Client: The target is a DUF5615 domain-containing protein from unclassified Bacteroidota, and the binder is an antibody Fv.

Target: MVPVLTDENLSGPIIQAIQQSEADLDLVRVQDIGLMGADDRRLLEWAAEQDRVLLTHDRETVPHFAYERIRRGEEVIGVVVIDDQVAPGQIVPKILSLIVQKDMDQFNNRVFFLSG

Starting design: VH: QVQLVQSGAEVKKPGSSVKVSCKASGGTFEFHIVGWVRQAPGQGLEWVGSVIPAWGIINYARKFQGRVTITADKSSNIAYMELTSLRFEDTAVYYCARSLNDEDEINLWNFKIYLDVWGQGTTVTVSS VL: QSALTQPPSASGSPGQSVTISCTGTYNDIGAYNYVSWYQQHAGKVPKLMIFEVSKRPSGVPDRFSGSKSGNTASLTVSGLQAEDEADYYCSSKVGLGIRAVFGGGTKLTVL

What does the site look like?

Consultant: It spans a helical face (P63, H64, A66, Y67, I70), a strand (R110 to F113) and loop residues R59, E60 and N109. Binder residues carry VH or VL; unlabelled ones are the target's. Numbering is sequential along each chain, not an antibody scheme. Every structure and binding effect here comes from computation, not experiment.

Client: Does the candidate with VH A54N and VH D104E hold the target more tightly?

Consultant: Seemingly not; its predicted grip loosens sharply. VH A54 only grazes E60, while VH D104 pairs backbones with F113. The candidate has no reliable pose, so neither swap can be singled out.

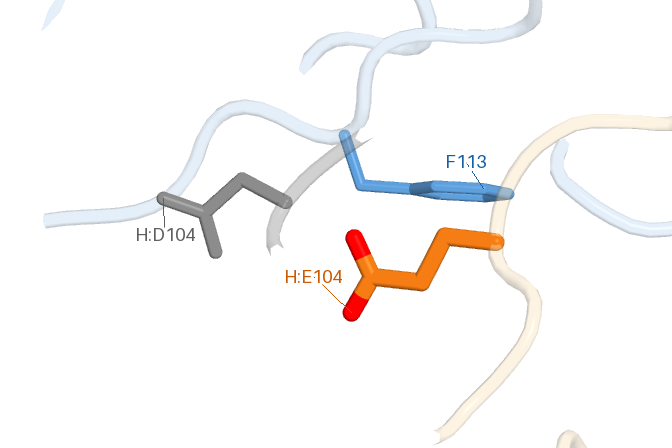
VH D104E near target F113, overlaid on the earlier pose, with the old side chain gray, the new one orange and the target blue. Here and below, any dashes link polar atoms that lie close in one sampled model; the description keeps to bonds found in a majority of the models.

Client: Can you tell me whether VH G56S with VH F111L damages the interface?

Consultant: Yes, binding likely suffers badly, and the pose is uncertain. VH G56 has no steady contact, but VH F111 rests against Y67. Losing that aromatic pairing may hurt, as may losing glycine's flexibility.

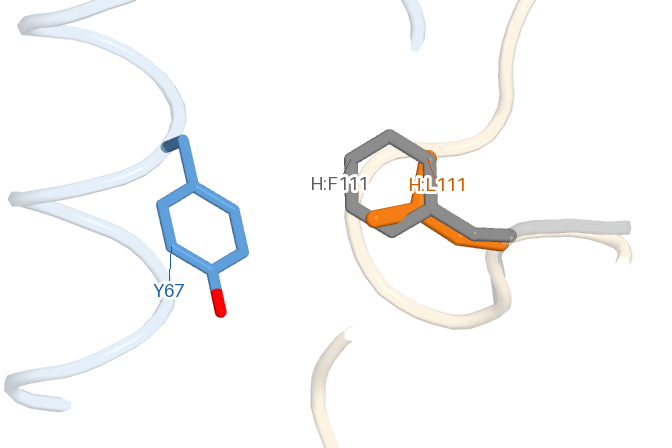
VH F111L beside target Y67.

Client: Quick check on VH D104E with VH L108G: gain, loss, or wash?

Consultant: A large predicted loss. Alongside the VH D104 backbone bond to F113, VH L108 bonds to the N109 backbone and nestles against A66, I70 and V111. Glycine would leave that hydrophobic patch uncovered, though no dependable pose confirms this.

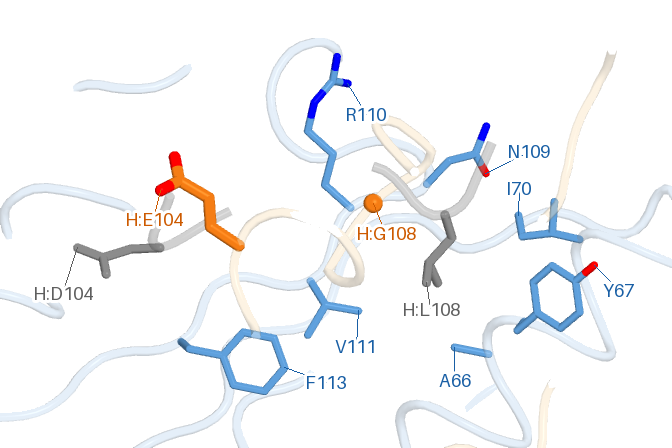
VH L108G and VH D104E on the earlier pose, with target A66, I70, V111 and F113.

Client: Does VH F31W plus VH E105V tighten the hold?

Consultant: Seemingly not; the modelled hold is far weaker and its geometry unresolved. VH F31 lies against R59, and VH E105 against R110 and F112, forming a salt bridge with R110. Valine cannot keep that bridge, and tryptophan may crowd R59.

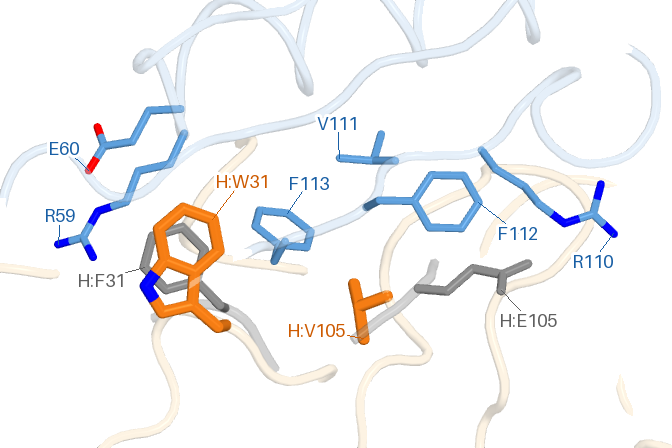
VH E105V and VH F31W on the earlier pose, with target R59, R110 and F112.

Client: Would VH D104S with VH N107I harm the interface?

Consultant: Yes, predicted binding suffers greatly. VH N107 leans on R110, which may prefer a polar neighbour to isoleucine. Serine could in principle keep the VH D104 backbone bond to F113, but without a trustworthy pose the cause stays open.

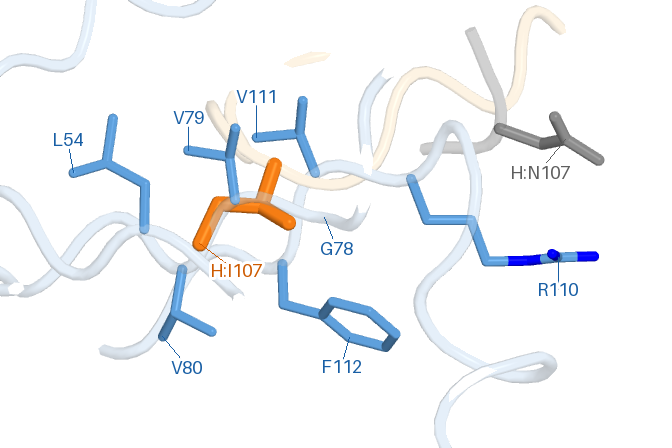
VH N107I on the earlier pose, with target R110, V111 and F112.

Client: VH I106E with VH N107G: gain, loss, or wash?

Consultant: A heavy computed loss, with no settled pose. VH I106 pairs backbones with V111 and packs against F113, so glutamate would put a charge on a hydrophobic surface. Glycine also removes the side chain beside R110.

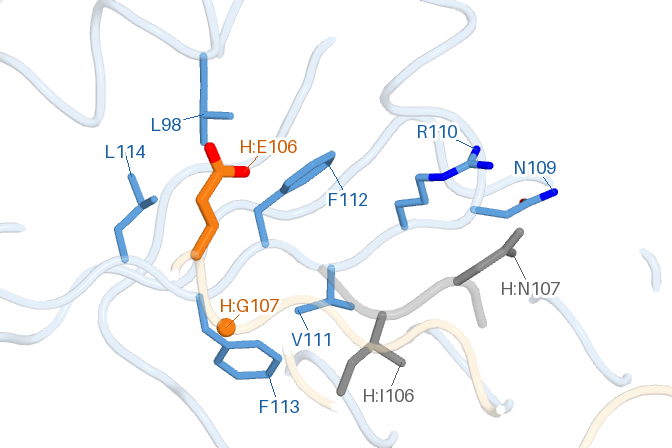
VH I106E and VH N107G on the earlier pose, with target R110, V111 and F113.

Client: Does VH N107S with VL L96P grip more tightly?

Consultant: Seemingly not; the predicted grip loosens. VH N107 meets R110, and VL L96 meets I70 and R71. Serine has less reach and proline may bend CDR-L3, but the placement is too uncertain to tell. The starting sequence remains the working design.

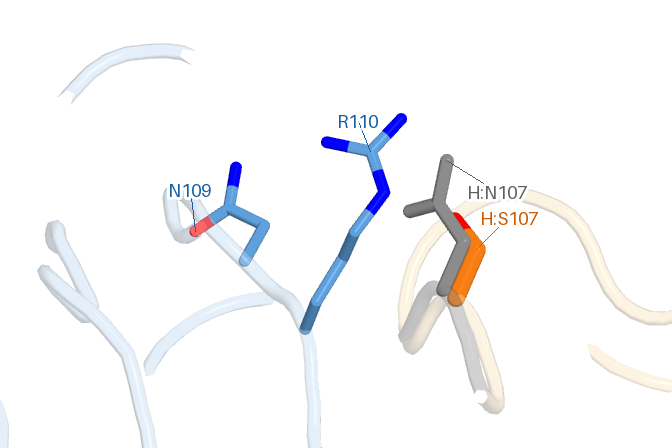
VH N107S beside target N109 and R110.

Client: Do VH W109R and VL L96Y damage the interface?

Consultant: No, they likely benefit binding, and both enter the working design. VH R109 keeps tryptophan's contact with I70 and adds N109, plausibly because arginine combines a greasy stem with a polar tip. VL Y96 gives up steady contact with I70 and R71, while VH L108 gains Y67. The swaps' contributions can't be separated.

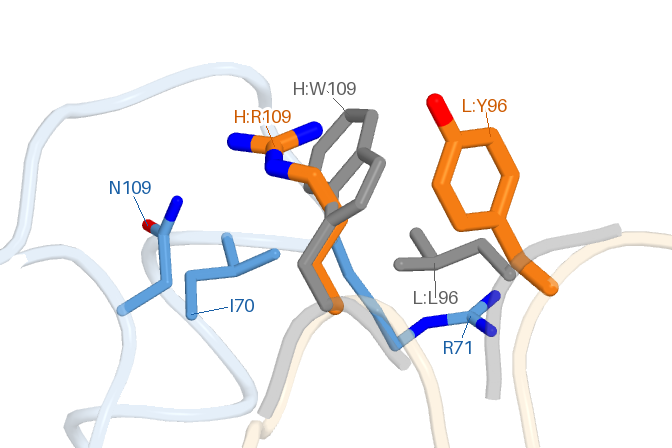
VH W109R and VL L96Y with target I70, R71 and N109.

Client: Quick check on VH E30K with VH I106W: gain, loss, or wash?

Consultant: A predicted gain, and both are kept. VH E30 puts a negative charge near E60; lysine turns that repulsion into a salt bridge. VH W106 retains the backbone bond to V111 and the packing against F113, now with a broad aromatic ring. Either or both could help.

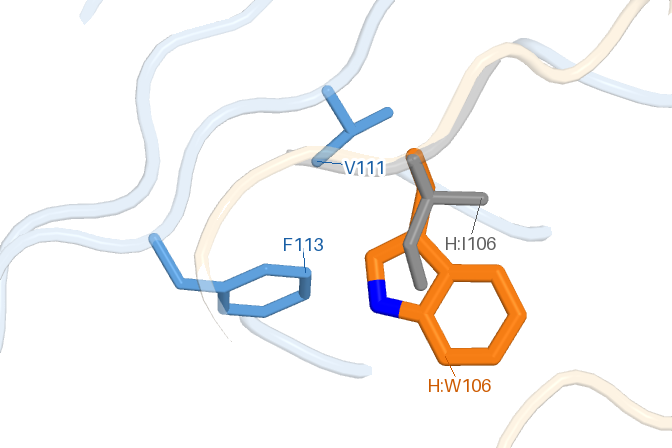
VH I106W beside target V111 and F113.

Client: Does adding VH N59G and VH F111Y strengthen the hold?

Consultant: Seemingly not; the computed hold weakens greatly, leaving no clear pose. Both positions face Y67, VH N59 brushing it and VH F111 pressing against it. The added hydroxyl may not fit, or glycine may slacken CDR-H2.

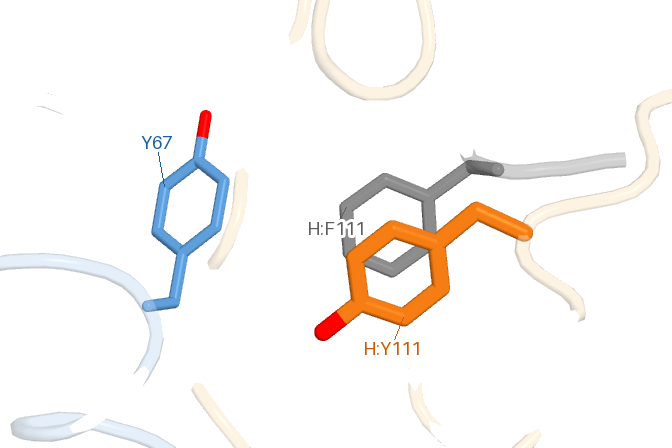
VH F111Y on the earlier pose, beside target Y67.

Client: Would VH L108V with VH F111V hurt?

Consultant: Yes, binding likely suffers severely. VH L108 now covers A66, Y67, I70 and V111, and VH F111 also meets Y67. Two short valines probably cannot fill that space, although their contacts can't be assigned reliably.

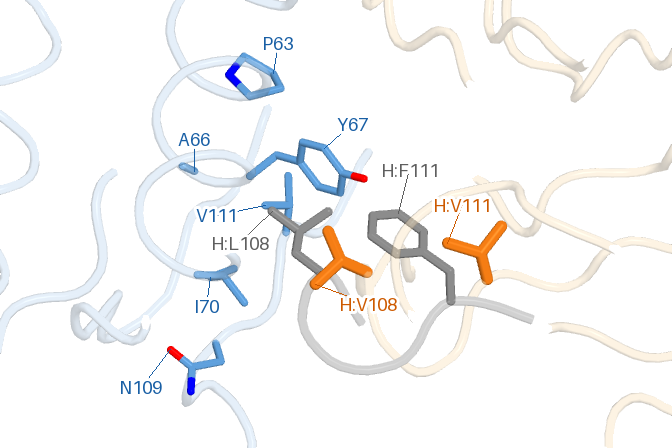
VH L108V and VH F111V with target A66, Y67, I70 and V111.

Client: VH F31M with VH E103D: gain, loss, or wash?

Consultant: A large modelled loss, with the pose in doubt. In the working design VH F31 touches R59 and E60, while VH E103 only skims F113. Losing the flat ring may matter, but the shorter acid can't be excluded.

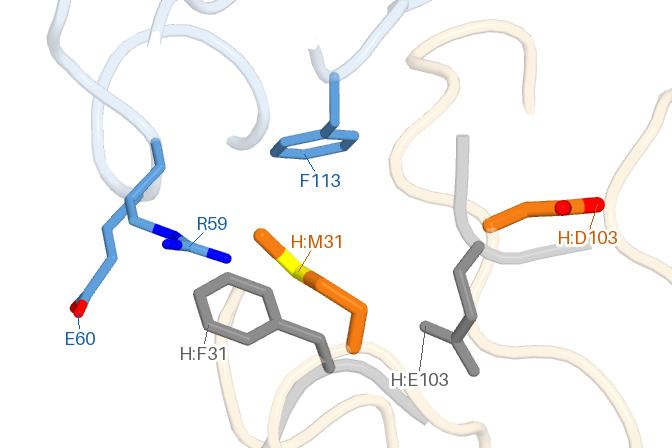
VH F31M and VH E103D on the earlier pose, with target R59, E60 and F113.

Client: Does VH N59P with VL G97A hold on more tightly?

Consultant: Seemingly not; the expected grip is far looser, and no convincing pose emerges. Both original residues merely graze Y67, so contacts don't explain it. Both swaps restrict the backbone and might distort their loops.

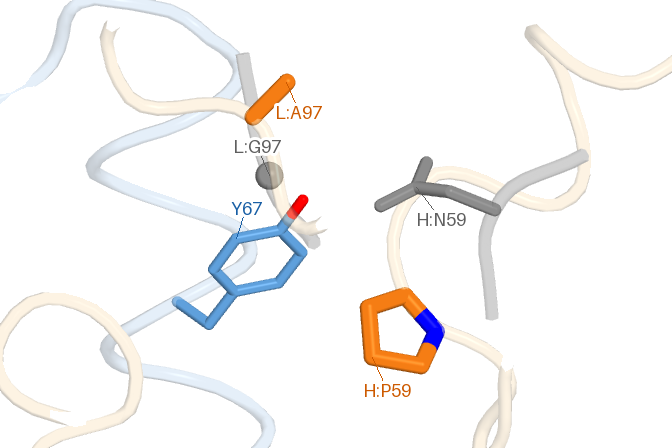
VH N59P and VL G97A on the earlier pose, near target Y67.

Client: Can you tell me whether VL Y96I with VL I98P damages the interface?

Consultant: No, binding likely benefits, and both join the working design. VL Y96, which by now rests on R71, becomes an isoleucine that brushes I70. VL I98 has no steady contact, and its replacement just reaches Y67. Such light contacts hardly explain the gain; proline may steady CDR-L3.

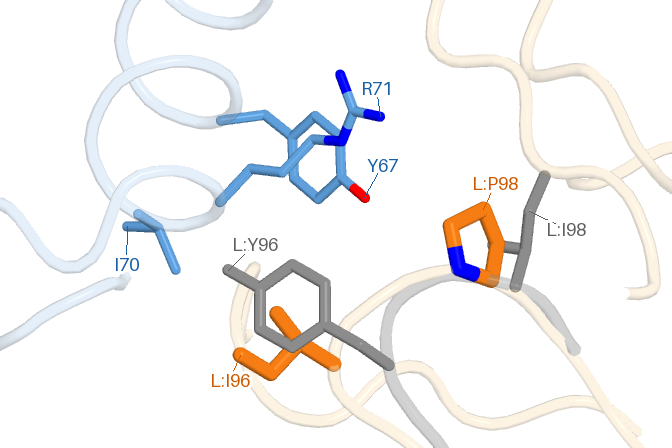
VL Y96I and VL I98P with target Y67, I70 and R71.

Client: Quick check on VH F31S with VH I57T: gain, loss, or wash?

Consultant: A large predicted loss. VH S31 lets go of R59, while VH T57 keeps isoleucine's contact with Y67. The VH K30 salt bridge to E60 disappears, as do the VH W55 hydrogen bonds to R59 and H64. New packing of VH W55 on H64, VH L108 on N109 and VL P98 on Y67 doesn't compensate. The VH F31 ring may brace this region, though its effect isn't isolated.

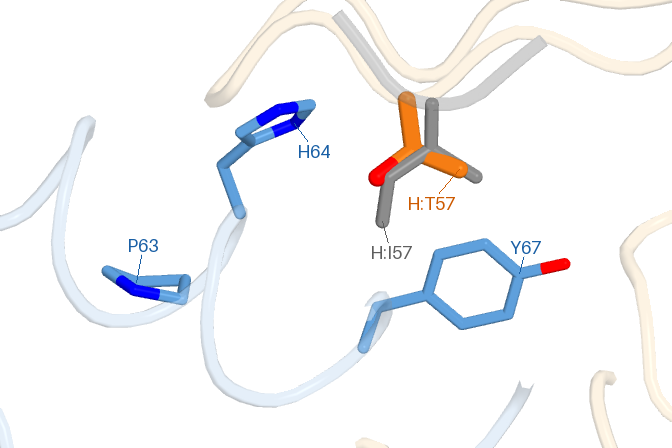
VH I57T with target P63, H64 and Y67.

Client: Which design comes out best?

Consultant: The one carrying VH E30K, VH I106W, VH W109R, VL L96I and VL I98P. It is predicted to bind far better than the start, with a confidently modelled interface.

Final design: VH: QVQLVQSGAEVKKPGSSVKVSCKASGGTFKFHIVGWVRQAPGQGLEWVGSVIPAWGIINYARKFQGRVTITADKSSNIAYMELTSLRFEDTAVYYCARSLNDEDEWNLRNFKIYLDVWGQGTTVTVSS VL: QSALTQPPSASGSPGQSVTISCTGTYNDIGAYNYVSWYQQHAGKVPKLMIFEVSKRPSGVPDRFSGSKSGNTASLTVSGLQAEDEADYYCSSKVGIGPRAVFGGGTKLTVL

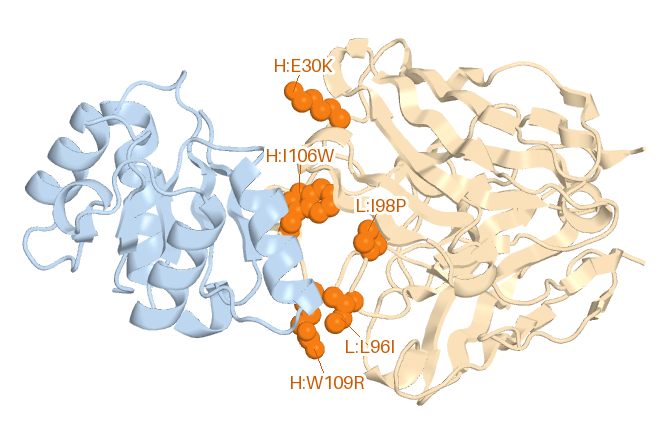
The final complex, with the target pale blue, the binder pale orange and side chains that differ from the start as orange spheres.

Client: So what does this target want from a binder?

Consultant: The predictions favor a CDR-H3 running along the target's strand, with backbone bonds from VH D104, VH W106 and VH L108 to F113, V111 and N109. They favor substantial hydrophobic side chains: VH W106 against F113, VH L108 between helix and strand, and VH F111 and VH I57 on Y67. Around R59 they favor the rings of VH F31 and VH W55, the latter also making hydrogen bonds.

Charges are best complemented, with VH K30 and VH K74 at E60 and VH E105 at R110, beside the polar VH N107. The long VH R109 spans I70 and N109, while CDR-L3 appears to need little direct contact.

Because swaps come in pairs, the warnings are tentative: avoid shrinking VH F31, VH L108 or VH F111, putting a charge at VH position 106, or breaking the salt bridge to R110.